# Substitutions in a minibinder against a bacterial flavin reductase-like protein

The target was a bacterial protein containing a flavin reductase-like domain, and the sequence used may cover only that domain.

Target sequence: MKQKEAILADSGWKERSIKEFSGSPSQRIGSDWMLITAGDVSKDKSSWNTMTASWGGLGVLWGRDVAFMFIRPSRQTYHLANASSLFTLSFFDESCRTALDLCGVKSGRDIDKASEAGLTPIVFGSGTAAGAVGFKEAKEIIVCRKLYTHDFDPSKFLDPVSIEKAYNGQDYHRMFIGEIISFQCH

The starting design was a three-helix minibinder of 63 residues.

Starting sequence: GFLSDMMLKGMSPKNRKEAIRLGDRAETLYAQMKKAKKAGDKAEYKFAEEEFRKVAEKLMLFN

Folding the sequences together gives this model.
């Protein structure tokens, strides 16, 4: 599936320390949600995909600032996340909630759902964020370089009765751990 | 529809039935939103938008 071409991010984006990212991940990810976006647009500016996510994390691992994102193999973004060295987490204010609703529920092989939702894909042209894809309408974009992936092993669930309700024995999430290499604010 | 066959395949039979129901409702509400926007009906758009959000929140539990 091909998406609308990403356009160059404007000069209004400012890089800040990730330590300035405020608010609880429970609120910012679990309730406000985010778009997770993957792609490598160096050769094809339409080679990216996105989805709404309400599961994730921010932290420190291996002495680095990291983000955790989780994607089921059944989602189309999964394939680009595996193929790309970069991914982004985009955060929005309330005016974009309907766009996140749409991107979270509409799936399949349909055309560019972000464009249908009124979102404008952008790519950062220079600096530490160079090559990363996000959205013009976002307020904050966390740019990550992948470090590690891991598929959940169901034999390791220590609360299997409740956890297996998410899986029914299949489609277990792949965890992607990325180093936060840029935090862009608009 | 709104939900991919691959996403539904990964669900239990009970969850799949509920997700199909919610996906059908989401599709109806989204069409309502688009119709209200084209007609300039701000009140109907806001109503359909709020209902669409409620359905999206439920579907995101299957994240």
């Amino acid at each position: 599936m091909k998406q609308k071409e990403a356009i160059l991010a404007d000069s209004g984006w400012k890089e800040r320390s990730i330590k300035e990212f405020s608010g609880s991940p429970s609120q910012r990810i679990g309730s406000d949600w985010m778009l997770i976006t993957a792609g490598d647009v160096s050769k094809d500016k339409s080679s990216w995909n996105t989805m709404t996510a309400s599961w994730g994390g921010l932290g420190v691992l291996w002495g680095r600032d990291v983000a955790f994102m989780f994607i089921r193999p059944s989602r189309q973004t999964y394939h680009l996340a595996n193929a790309s060295s970069l991914f982004t987490l985009s955060f929005f204010d309330e005016s974009c909630r309907t766009a996140l609703d749409l991107c979270g529920v509409k799936s399949g092989r349909d055309i560019d759902k972000a464009s249908e939702a009124g979102l404008t894909p952008i790519v950062f042209g220079s600096g530490t964020a160079a090559g990363a894809v996000g959205f013009k309408e976002a307020k904050e974009i966390i740019v990550c370089r992948k470090l590690y992936t891991h598929d959940f092993d169901p034999s390791k669930f220590l609360d299997p009765v409740s956890i297996e309700k998410a899986y029914n024995g299949q489609d277990y999430h792949r965890m992607f751990i990325g180093e936060i290499i840029s935090f862009q604010c608009h | 529809g709104f939900l991919s066959d691959m996403m539904l395949k990964g669900m239990s039979p009970k969850n799949r039935k509920e997700a199909i129901r919610l996906g059908d409702r989401a599709e109806t509400l989204y069409a309502q939103m688009k119709k209200a926007k084209k007609a300039g009906d701000k009140a109907e758009y806001k109503f359909a938008e709020e209902e669409f959000r409620k359905v999206a929140e439920k579907l995101m539990l299957f994240n």

The target's site included a helical stretch bearing R97, T98, D101, L102, G104 and V105, a patch formed by W33 and strand residues T52 and A53, and loops carrying S54, R72, S74 and R75. The binder lay across it mainly through helix 3. All structures and binding effects described here were computed, and none was measured. Each step made one or two substitutions in the current lead, the best design up to that point.

## Step 1: F2W

Binder F2, in the N-terminal loop, rested against target V105 and K106 and made a backbone hydrogen bond with S107. Incorporating F2W was predicted to leave affinity about the same. Tryptophan kept these contacts and reached L102, apparently to little benefit, so the lead stood.

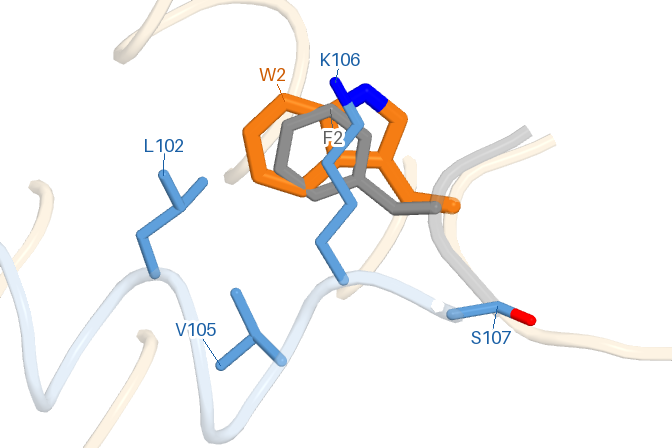
F2W beside target L102, V105, K106 and S107, with the old side chain gray, the new one orange and target residues blue. Here and below, any dashes link polar atoms that lie close in one sampled model; the text goes by what most predictions agree on, which may be fewer bonds.

## Step 2: L61I

Binder L61, in helix 3, only grazed target W55. The modelled interaction of the L61I variant kept roughly the strength of the current lead. Isoleucine was just as peripheral, which probably explains why its different branching mattered little. It was not kept.

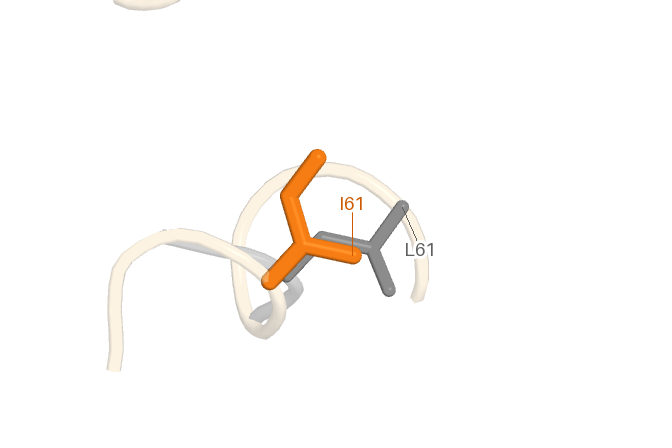
L61I, with no target residue near enough to draw.

## Step 3: F2L

Leucine replaced the binder's F2 ring beside target V105 and K106. This made for a worse predicted binder and was dropped. Leucine touched the same residues and kept the S107 bond, but a broad aromatic face may cover this surface better than a smaller, branched side chain.

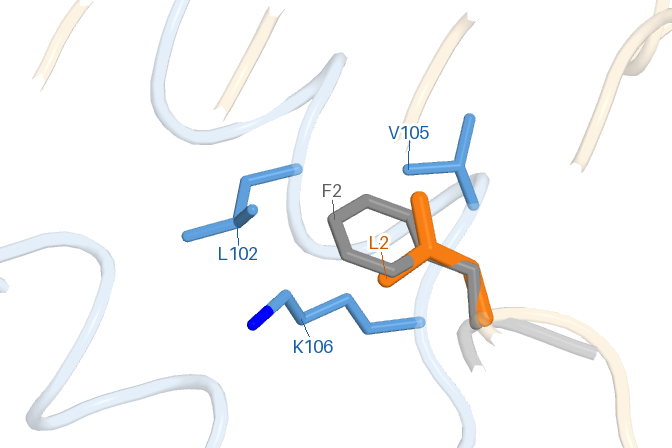
F2L with target L102, V105 and K106.

## Step 4: M60W

Binder M60, in helix 3, nestled among target W33, T52, A53 and G104. Computed binding deteriorated sharply after M60W, which was discarded. Tryptophan added a hydrogen bond to S54, but binder F52 lost contact with target D101 and V105, and binder R53 with D101. The rigid ring probably displaced the helix from a spot that flexible methionine could fit.

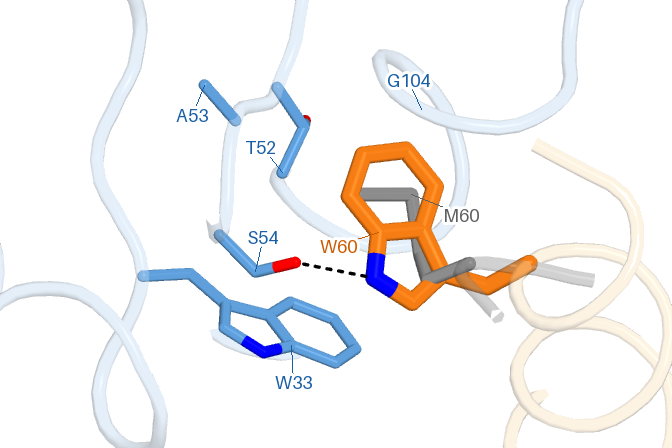
M60W among target W33, T52, A53, S54 and G104.

## Step 5: S12H and M60H

Binder S12, in a loop, touched target N168, while M60 occupied the patch beside W33. With histidine at both positions, the complex was predicted to form far less readily, and neither was kept. H12 reached target K165, but binder N15 lost its hydrogen bond to that residue's backbone. H60 bonded to S54 while losing A53 and G104. A polar ring may suit that patch poorly, though the two substitutions could not be judged separately.

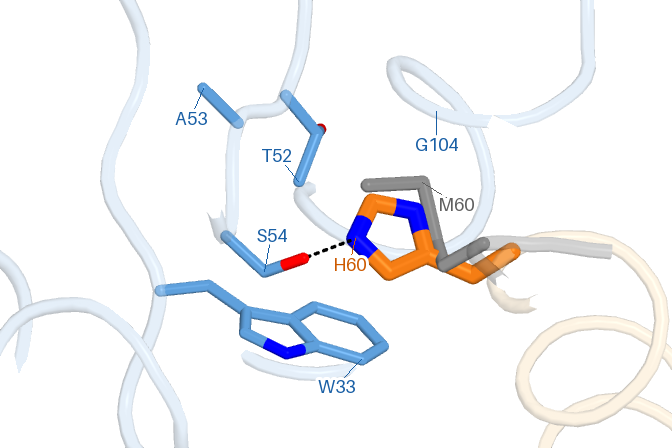
M60H among target W33, T52, A53, S54 and G104.

## Step 6: M6Q

Binder M6, in helix 1, leaned on target S74. M6Q was expected to make binding neither appreciably stronger nor weaker. Glutamine, similar in length but polar, held the same contact, suggesting that this position did not need a hydrophobic side chain. The lead was unchanged.

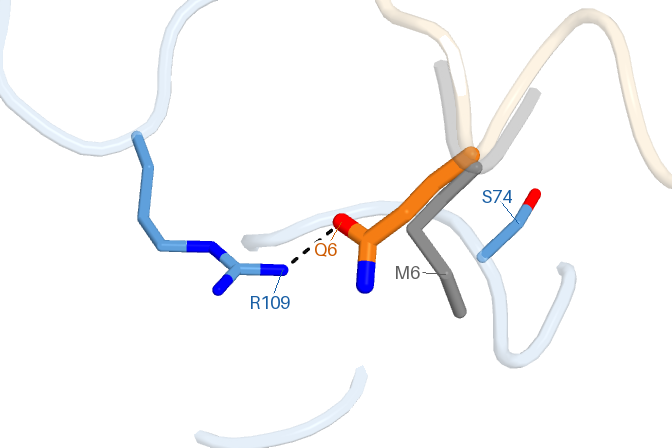
M6Q near target S74 and R109.

## Step 7: E57V

Binder E57, in helix 3, lay against target W33 and formed a salt bridge with R97. Incorporating E57V hardly altered predicted affinity, and it was not adopted. Valine kept the W33 contact without the bridge, so the charge pair may have been worth little, or nonpolar contact may have compensated.

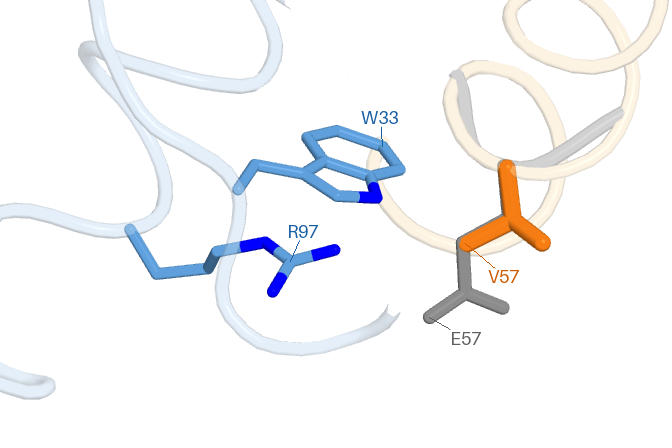
E57V beside target W33 and R97.

## Step 8: Y30W

Binder Y30, in helix 2, contacted target L102 and E116 and hydrogen-bonded to the latter. The Y30W variant gained predicted strength and became the current lead. Tryptophan preserved these interactions and extended to T98. Its larger ring probably covered more of the target helix while still offering E116 a hydrogen-bond donor.

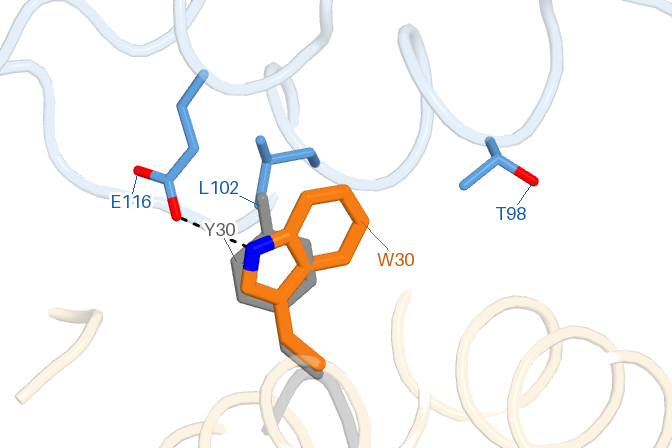
Y30W against target T98, L102 and E116.

## Step 9: F2W and K9S

In the new lead, binder F2 touched target L102 as well as V105 and K106, while binder K9, in helix 1, brushed Q170. Together, F2W and K9S made for an essentially unchanged binder in the prediction. W2 reproduced the phenylalanine's contacts, and S9 made a backbone hydrogen bond to Q170 without evident net benefit. Neither was carried forward.

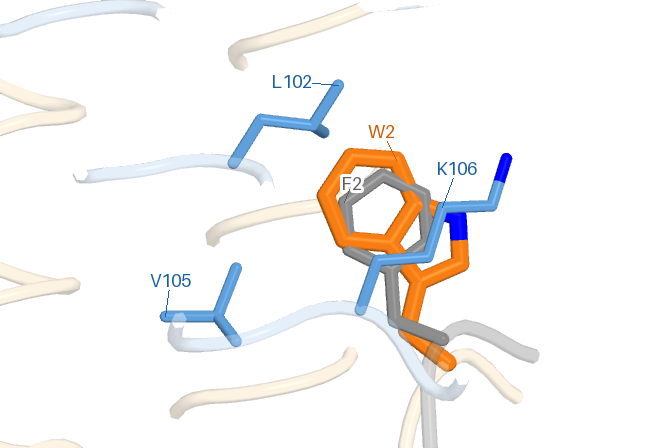
F2W beside target L102, V105 and K106.

## Step 10: F2W

F2W was next made alone in the W30 lead, again replacing the ring against target L102, V105 and K106. Computed binding remained comparable, and the lead stood. The contacts were unchanged, consistent with either aromatic residue serving here.

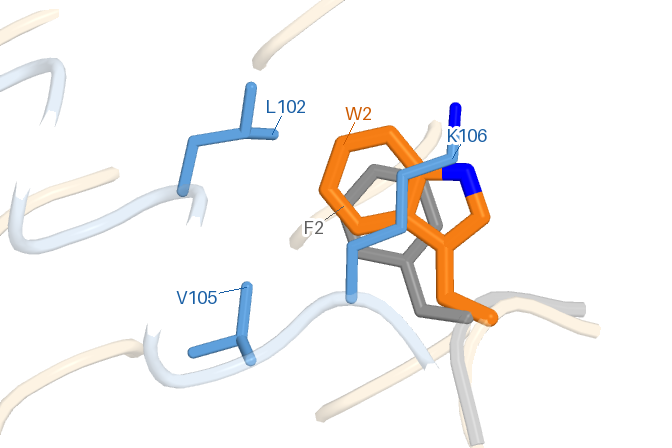
F2W with target L102, V105 and K106.

## Step 11: E57R

This substitution reversed the charge of binder E57, the neighbour of target W33 and salt-bridge partner of R97. The complex was predicted to form less readily, and E57R was dropped. Arginine still touched W33 but placed a positive charge near R97. Since neutral valine had been tolerated, repulsion was a likelier cause than loss of the bridge.

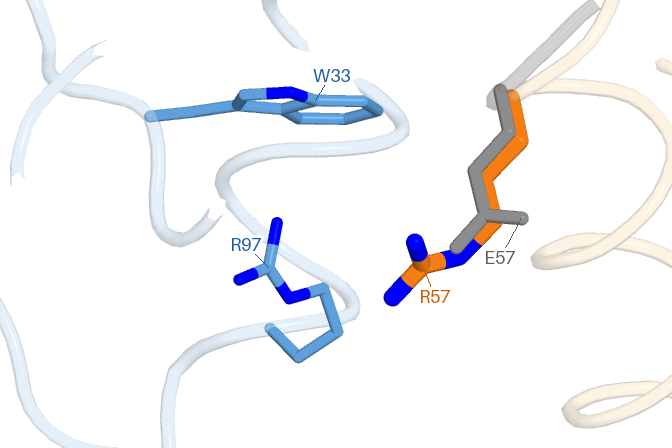
E57R beside target W33 and R97.

## Step 12: S12I and R53L

Binder S12 touched target N168. Binder R53, in helix 3, formed a salt bridge with target E94 and lay against D101 and the like-charged R97. There was reason to expect much weaker binding with S12I and R53L together, and both were discarded. The model could not place this binder reliably, leaving no contacts to interpret. Leucine may have suited the charged surroundings poorly, but isoleucine in the loop could equally have been responsible.

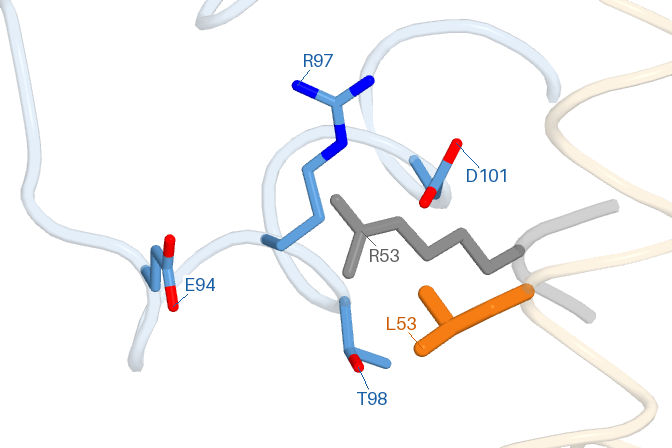
R53L near target E94, R97, T98 and D101.

## Step 13: F2W and M6E

Binder F2 lay against target L102, V105 and K106, and binder M6 against S74. Incorporating F2W and M6E boosted predicted affinity, and both entered the lead. Each kept its predecessor's contacts, while binder F62 gained a backbone hydrogen bond to target R75 and binder N63 lost touch with W55.

F2W alone had made little difference to the same lead, which pointed to M6E, by itself or in combination. Glutamate might complement the nearby target R109 as neutral glutamine could not, although no salt bridge appeared at this step.

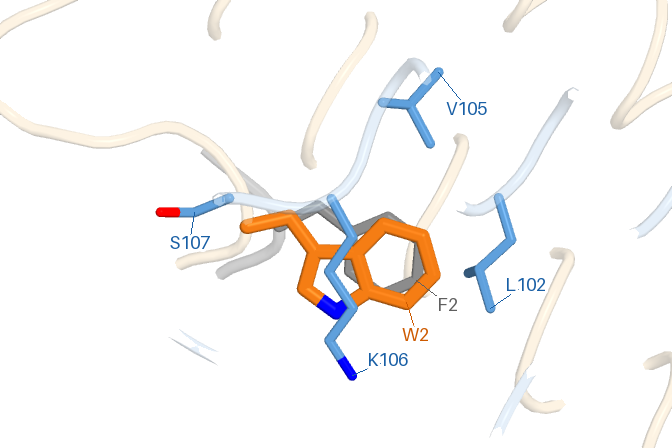
F2W beside target L102, V105, K106 and S107.

## Step 14: L59F

Binder L59, in helix 3, rested on target V105. The modelled interaction of the L59F variant gained strength, making it the current lead. Phenylalanine touched the same valine, binder F52 gave up its own contact there, and binder N63 regained target W55. The ring may have covered V105 more fully, though the contacts alone did not establish why it helped.

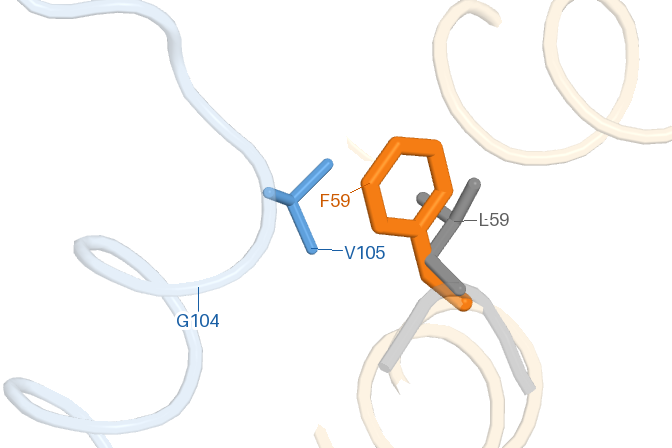
L59F next to target G104 and V105.

## Step 15: M7F

Binder M7, in helix 1, lay along target R75. M7F made for much the same predicted binder and was not kept. The ring also reached R72, but binder F62 lost its backbone bond to R75, so gains and losses may have cancelled.

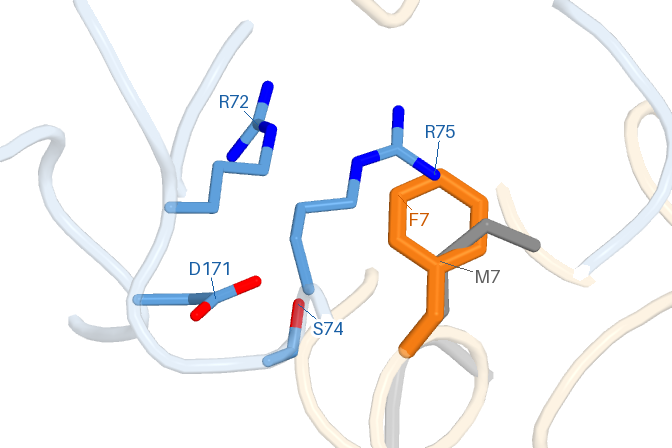
M7F near target R72, S74, R75 and D171.

## Step 16: K35A

Binder K35, in helix 2, had no lasting contact with the target. Computed binding remained comparable after K35A, and the lead stood. Alanine made no lasting contact either, as expected for a position outside the interface.

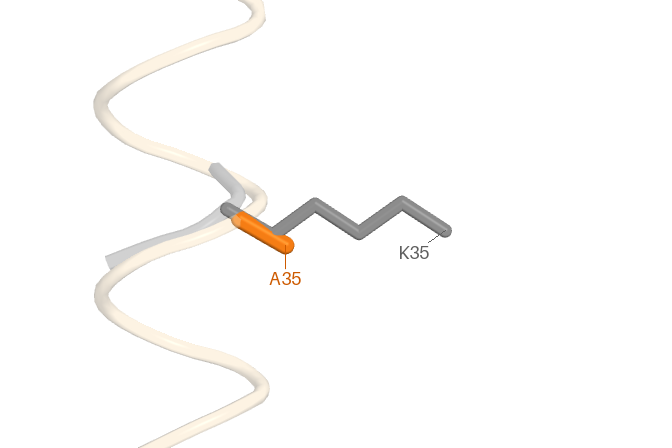
K35A, with no target residue close enough to draw.

## The final design

The best design overall came from step 14 and carried F2W, M6E, Y30W and L59F.

Final sequence: GWLSDEMLKGMSPKNRKEAIRLGDRAETLWAQMKKAKKAGDKAEYKFAEEEFRKVAEKFMLFN

It was predicted to bind far better than the starting design. Its confidently modelled interface included salt bridges from binder E6 to target R109 and from binder K34 to target E116.

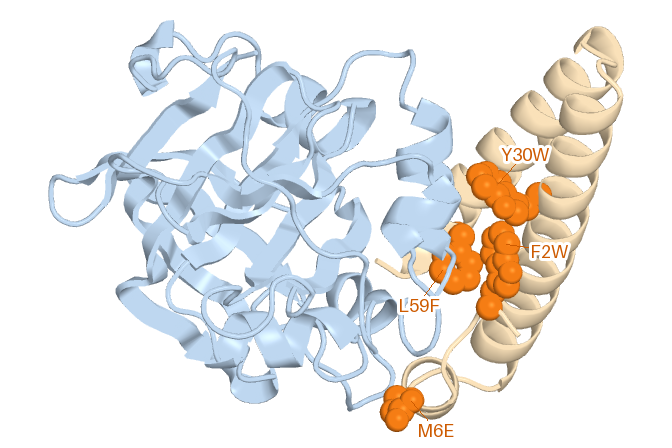
The final complex, with the target pale blue, the binder pale orange and side chains that differ from the start as orange spheres.

## What this target wants from a binder

The predictions favored aromatic coverage of the target surface around L102 and V105: tryptophan at binder position 30, which also hydrogen-bonded to target E116, phenylalanine at 59, and phenylalanine or tryptophan rather than leucine at 2. At binder position 60, beside target W33, they favored flexible methionine. Both variants with a ring there fared much worse, although histidine was tried only in a pair.

Near the target's arginines, the predictions accepted glutamate or valine at binder position 57 but disfavored arginine, and they favored glutamate at 6 when paired with W2. Binder S12 and R53 seemed safest left alone, on the evidence of paired substitutions only. Binder E49, F52, A56, F62 and N63 also carried the modelled interface but were never varied, while positions 7, 9, 35 and 61 tolerated the substitutions tried without predicted gain.